# Shaping a nanobody against Mbur_0117

Our target is the archaeal DNA-binding protein Mbur_0117.

Target sequence: MDDLEAIRQKRLAELQQQQSSPQNDAQAAYQQEQAQAERDEQVKAVLRQVMTPEARERLTRLRLSRKELVEQLESQLVMLAQNGRLQTKIDDEKLKVLLTQMQPQKRQTSITRM

Starting nanobody, numbered sequentially along the chain: QVQLQESGGGLVQPGGSLRLSCAASGFTSGIIVDSWVRQAPEKGLEWVSTIISALGQIYYKDSVKGRFTVSRDNAKNTLYLQMNSLKPEDAAQYYCARVTFERRGGRTHPVDLRGQGTQVTVSS

Modelled complex:
């Protein structure tokens, strides 16, 4: 699947290869930034549809300390929503259950005070 | 090695009951989507029920609503299907199936798991 992304990038370069000017490089970078911004907005829109405001606020707070966990959950929610598997909004209580399940290693201190 | 193991199948008469179990081994991080599917000899794979227990979402095929109940015991990491009022049309090999997620190369990918199945036979 990484080969597919390489093919897409090659095709994009071929479509834009009218010249080697700095303007063409800047246009390619701008197009990549716009595509990322559009994906980010799509994720936000999906999350508004499938989560209550309280649940979204909890993710915002958690992102400050657990960014990777939050991004994993958001990706999974977006995929489930896009496949029609989320029929009710996820409230704060359901979010807490999900977060507990996504932390399968119990908090163990490697320091034993015994 | 099989990470999902079904049990509880058998032979029952029409109107009887069975409870299927699906024991899962290993850790699963993220959202867990568990399903029961079945396959009769003359038919392809048929979806029966899905549960996403963390989200309180449970779905059934129309023909089994009111007769089948899916549930999950998180502490035992076990999925159940209680089947009541069994009909000859319910006879099939029953599989539990699980969809989870993993990240590879910064992308989230679904991972599908399925057990080897347990046979349900309904006959007089």
């Amino acid at each position: 699947m990484d080969d597919l992304e390489a093919i897409r990038q090659k095709r994009l370069a071929e479509l834009q290869q009218q010249q080697s000017s700095p303007q063409n490089d800047a246009q390619a970078a701008y197009q990549q930034e716009q595509a990322q911004a559009e994906r980010d907005e799509q994720v936000k829109a999906v999350l508004r549809q499938v989560m209550t405001p309280e649940a979204r606020e909890r993710l915002t707070r958690l992102r400050l300390s657990r960014k990777e966990l939050v991004e994993q959950l958001e990706s999974q929610l977006v995929m489930l929503a896009q496949n029609g598997r989320l029929q009710t909004k996820i409230d704060d209580e359901k979010l807490k259950v999900l977060l507990t399940q996504m932390q399968p290693q119990k908090r163990q201190t490697s320091i034993t005070r015994m | 090695q099989v990470q999902l193991q079904e049990s509880g199948g058998g032979l029952v008469q029409p109107g009887g009951s069975l409870r299927l179990s699906c024991a899962a081994s290993g850790f699963t991080s993220g959202i867990i989507v568990d399903s029961w599917v079945r396959q009769a000899p003359e038919k392809g794979l048929e979806w029966v029920s899905t549960i996403i227990s963390a989200l309180g979402q449970i779905y059934y095929k129309d023909s089994v609503k009111g007769r089948f109940t899916v549930s999950r015991d998180n502490a035992k990491n076990t999925l159940y299907l209680q089947m009541n009022s069994l009909k000859p049309e319910d006879a099939a090999q029953y599989y539990c199936a699980r969809v989870t997620f993993e990240r590879r190369g910064g992308r989230t990918h679904p991972v599908d798991l399925r057990g080897q199945g347990t046979q349900v036979t309904v006959s007089s």

All structures and binding effects here are predictions from computer-built interfaces, not measurements.

## CDR2 and CDR3 at the target's helices

We begin with A54->V in the binder's CDR2, where alanine rests against target L98. The variant ranks far worse, and it cannot be placed on the target with confidence. Perhaps a branched side chain crowds this spot. The starting design remains our template, the best design so far, on which each trial builds.

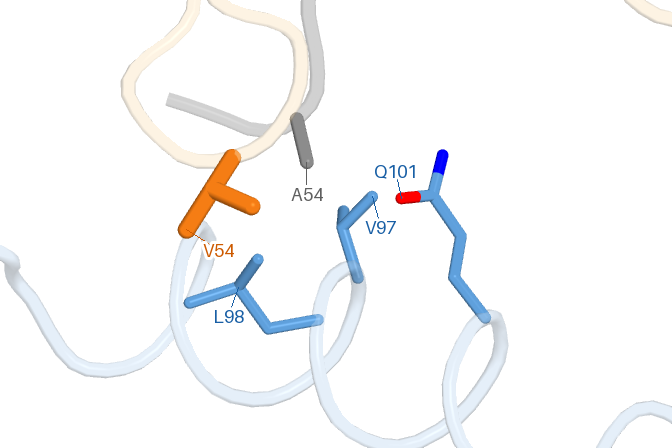
A54->V overlaid on the template's pose near target V97, L98 and Q101, with the old side chain gray, the new one orange and target residues blue. Only one of the repeated predictions is pictured each time, with dashes for its possible hydrogen bonds; the text goes by what most predictions agree on, which may be fewer bonds.

Next comes F101->L in CDR3, where the ring lies against target Q76, M79 and L80. This is predicted to be severely damaging, so we keep the template. No reliable pose emerges, but leucine may be too small to cover the same surface.

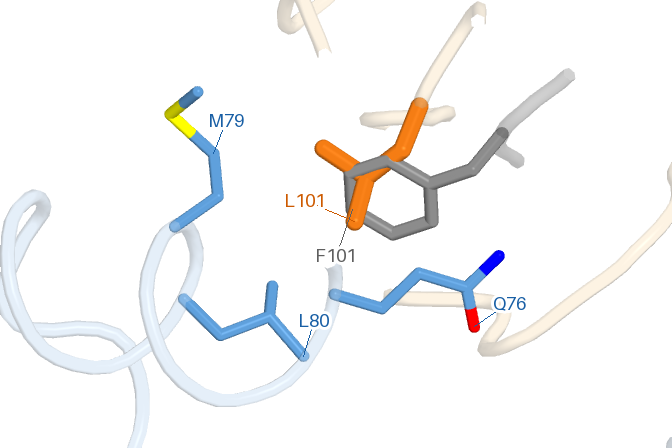
F101->L beside target Q76, M79 and L80.

Nearby, binder V99 has no consistent contact with the target. What about V99->F? It ranks better and becomes the template. The ring reaches target L80 and R85, which probably outweighs binder I31 losing target L73 and binder T108 losing target S75.

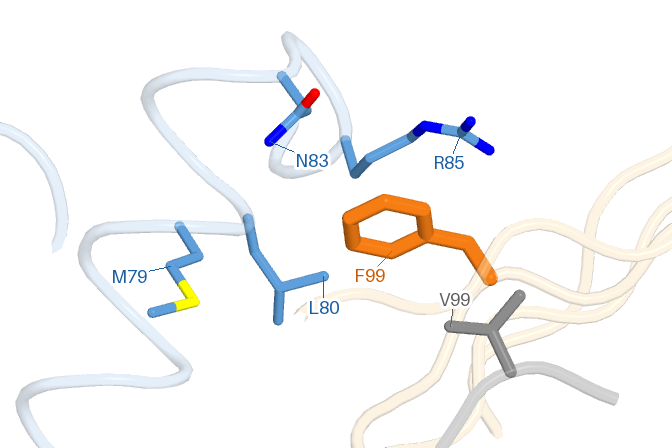
V99->F with target M79, L80, N83 and R85.

## Along CDR2

Binder G56 also lacks a steady partner, and we try G56->M. The ranking hardly moves, and glycine stays. Methionine does meet target K94, but leaning on a flexible lysine may be worth little by itself.

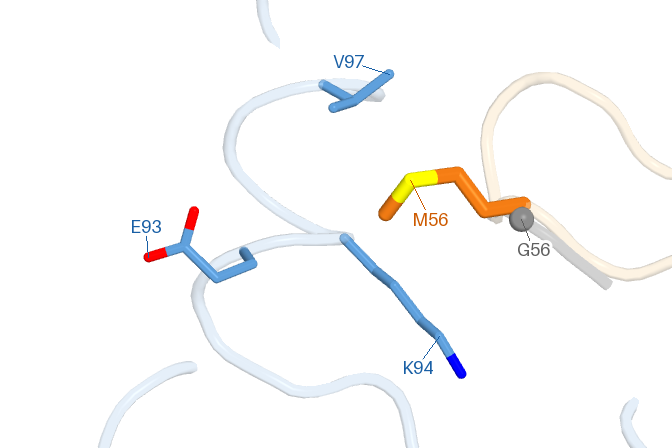
G56->M near target E93, K94 and V97.

Now take A54->S, at the alanine touching target L98. The substitution is predicted to be tolerated, with no gain, and is not carried forward. Serine only grazes target K94, V97, L98 and Q101, and is presumably small enough to fit.

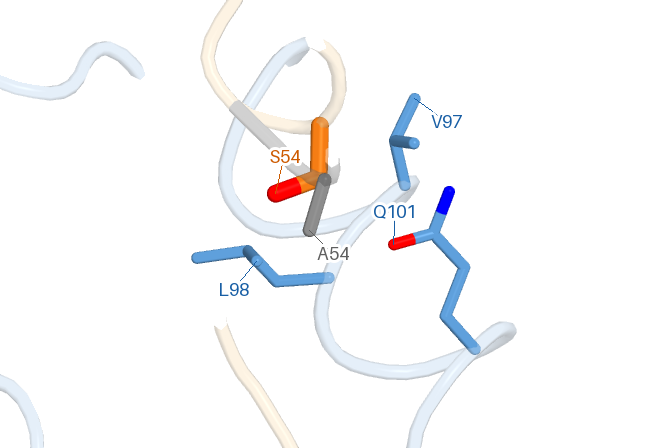
A54->S facing target V97, L98 and Q101.

Y59->F removes the hydroxyl from a ring that sits against target Q87. It ranks about level with the template, which keeps its tyrosine. Phenylalanine still touches Q87, suggesting that the ring is enough in this setting.

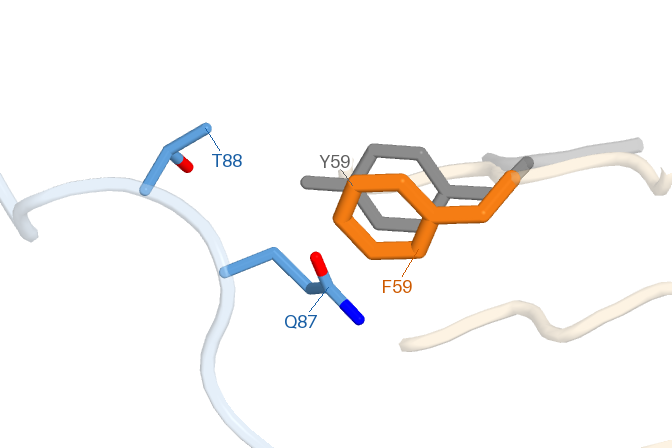
Y59->F beside target Q87 and T88.

Then we pair A54->V with Q57->N. The alanine contacts target L98, and the glutamine hydrogen-bonds to target T88. The result is expected to be a weaker binder, and we set it aside. Yet asparagine keeps the bond, valine touches target V97, L98 and Q101, and binder L55 gains target K94. These contacts don't explain the drop. Valine is suspect from its earlier showing, though this trial cannot separate the substitutions.

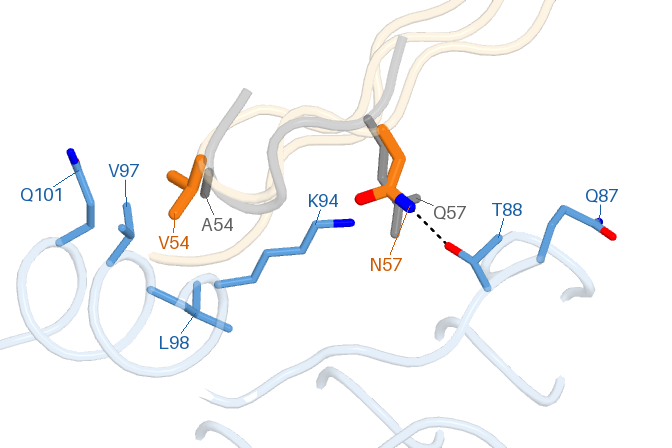
A54->V and Q57->N among target Q87, T88, K94, V97, L98 and Q101.

## Around the target's R85–I90 loop and the helix beyond

Here is another pair, Q57->M and D112->E. The glutamine bonds to target T88, while the CDR3 aspartate only brushes target R85. Together they are predicted to be advantageous, and both enter the template. Methionine trades the hydrogen bond for packing against target I90 and K94, and the longer glutamate forms a salt bridge with R85. Either or both could account for the gain.

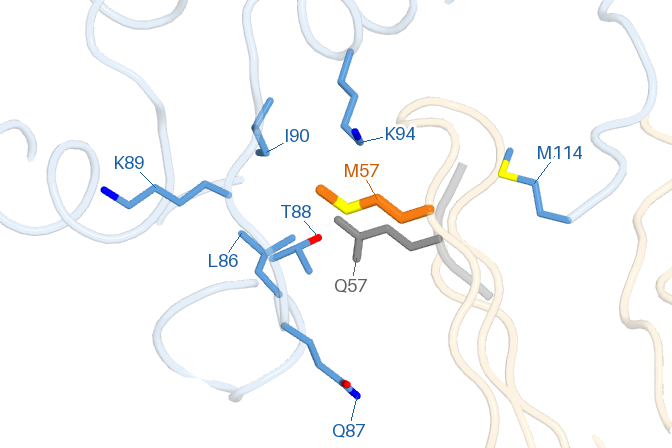
Q57->M with target L86, Q87, T88, K89, I90, K94 and M114.

We return to A54->S, with the alanine now making a backbone-to-backbone hydrogen bond to target L98. The variant ranks better, so serine joins the template. Its own contacts with target K94, V97, L98 and Q101 are faint. Elsewhere, however, binder V33 gains target R85, and binder M57 and Y59 settle against target T88. The benefit may be indirect, and it seems to depend on the surrounding sequence.

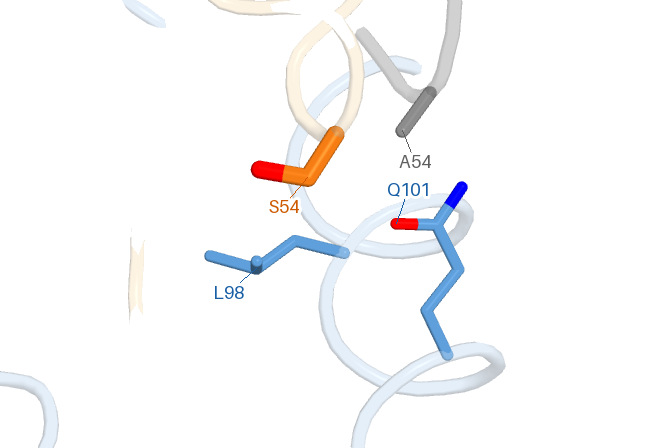
A54->S next to target L98 and Q101.

## Within CDR3

F99->P replaces the ring lying against target L80, N83 and R85. This ranks worse, and phenylalanine stays. In a shifted pose, proline touches target M79 and L80, and its backbone hydrogen-bonds to target Q76. Binder I31 exchanges target L80 for L73, Q76 and M102, while binder V33 and L55 lose target R85 and I90, respectively. The ring probably helps hold the binder against the target's loop.

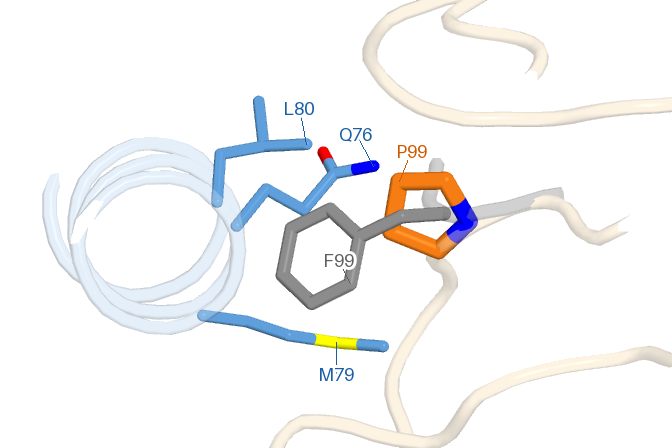
F99->P near target Q76, M79 and L80, with the old binder overlaid on the new pose.

R104->D reverses the charge of a binder residue with no lasting target contact. The prediction is essentially unchanged, and the template stands. Aspartate finds no steady partner either, which is likely why the charge matters little.

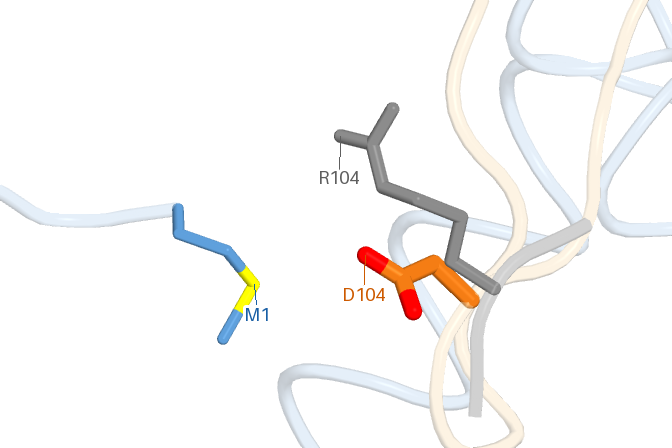
R104->D shown with target M1.

## The three CDRs around target L80 and L98

In CDR1, I31 nestles against target L80 and L98, and its backbone hydrogen-bonds to target Q76. We try I31->W. The variant is expected to be a much weaker binder and is dropped. The pose shifts, leaving tryptophan just skimming target Q76, Q101 and M102. Binder W47, S54 and L55 gain contacts with target R85, Q101 and V97, respectively. But binder V33 loses target R85, L55 loses target I90, and Y59 loses its bond to target Q87's backbone. The bulky ring apparently cannot fit where isoleucine does.

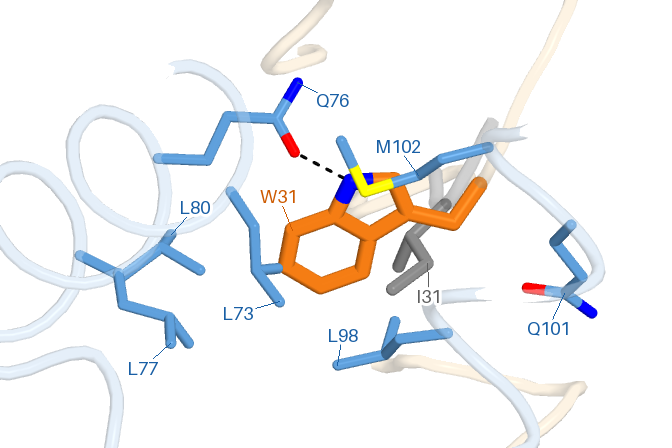
I31->W amid target L73, Q76, L77, L80, L98, Q101 and M102, with the old binder overlaid on the new pose.

Over in CDR2, S54->H enlarges the serine that lightly touches target K94, V97, L98 and Q101. It is predicted to be damaging, so we keep serine. Histidine packs against target L98 and Q101 and hydrogen-bonds to both, to L98 through the backbone. Those contacts don't account for the loss, though a preference for small residues would fit the valine results too.

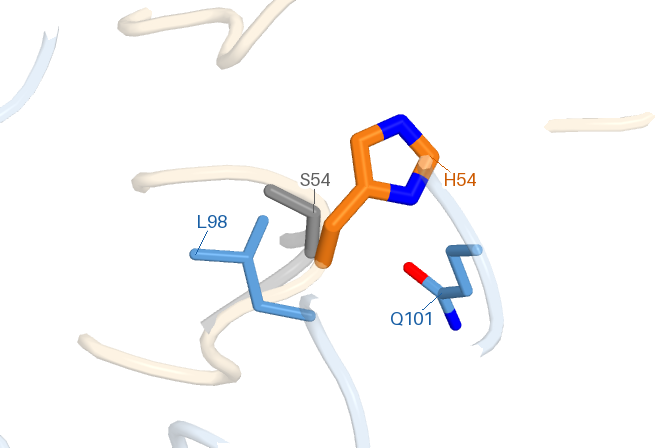
S54->H against target L98 and Q101.

Now we combine I31->N with M57->W. The isoleucine engages target Q76, L80 and L98, and the methionine lies along target T88, I90 and K94. The pair ranks far below the template, which stands. There is no trustworthy pose to inspect. Lost hydrophobic packing at binder position 31, excess bulk at 57, or both could be responsible.

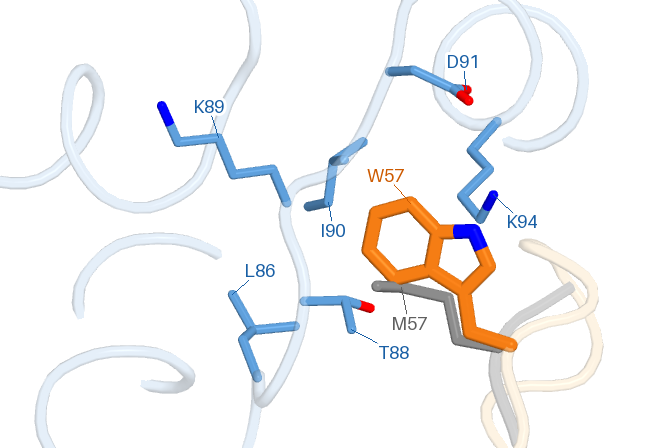
M57->W overlaid on the template's pose near target L86, T88, K89, I90, D91 and K94.

I31->Y with F101->M changes that same isoleucine along with the ring covering target Q76, M79 and L80. Predicted binding is much weaker, and neither is kept. The binder adopts a different pose, with tyrosine scarcely reaching target Q72, Q76 and Q101, and methionine resting on target Q72 and S75. Both positions give up target L80, a plausible cause, though we cannot blame either substitution alone.

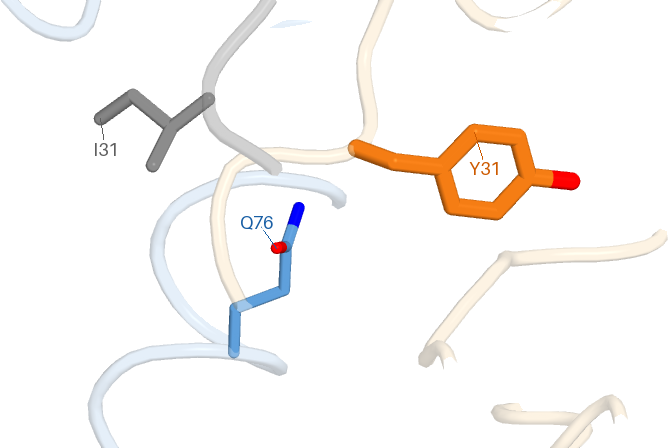
I31->Y near target Q76, with the old binder overlaid on the new pose.

Consider F99->M, which swaps the ring contacting target L80, N83 and R85 for a flexible chain. It ranks worse, leaving the template unchanged. Methionine retains only L80. Binder V33 moves from target R85 to L80, binder T108 gains target S75, and binder M57 and Y59 lose their packing on target T88. Again, the ring seems to steady contacts with the target's loop.

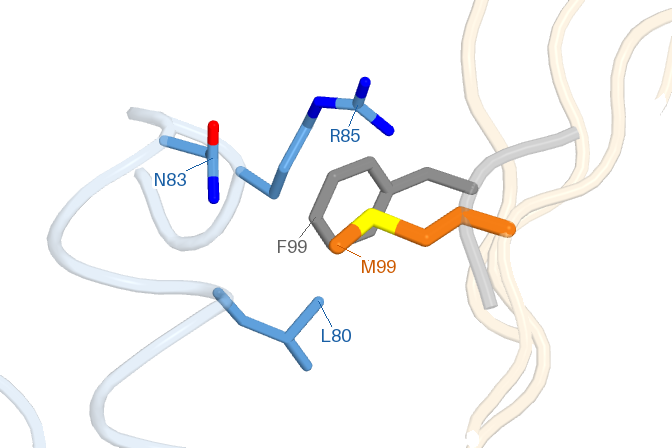
F99->M beside target L80, N83 and R85.

## The whole interface

The best design carries A54->S, Q57->M, V99->F and D112->E. It ranks far better than the start, and its interface is predicted with moderate confidence.

Final sequence: QVQLQESGGGLVQPGGSLRLSCAASGFTSGIIVDSWVRQAPEKGLEWVSTIISSLGMIYYKDSVKGRFTVSRDNAKNTLYLQMNSLKPEDAAQYYCARFTFERRGGRTHPVELRGQGTQVTVSS

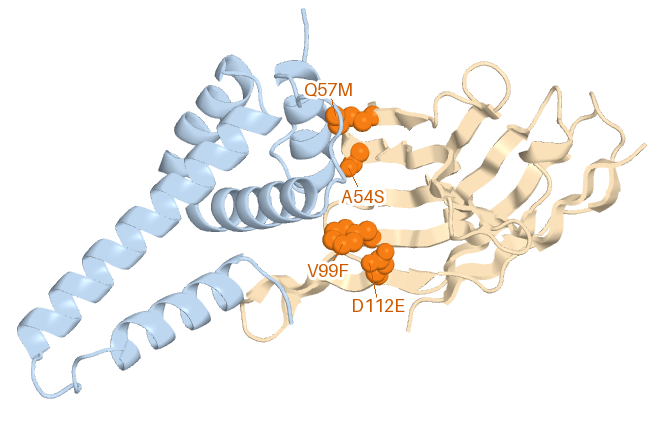
The final complex, with the target pale blue, the binder pale orange and side chains that differ from the start as orange spheres.

So what does this target want? The predictions favor hydrophobic packing around target L80, supplied by a compact isoleucine at binder position 31 and phenylalanines at 99 and 101. Along the target's loop and the following helix, they favor binder L55 and M57 against target I90 and K94, an aromatic ring at binder position 59, and binder E112 reaching target R85. Remember that M57 and E112 are supported only as a pair.

Binder position 54 fares best when small, with serine preferred in the final setting, while the substitutions tried at 56 and 104 offer no gain. The predictions argue against bulk at 31 or 54 and against giving up either CDR3 phenylalanine, even when the replacement makes new contacts of its own.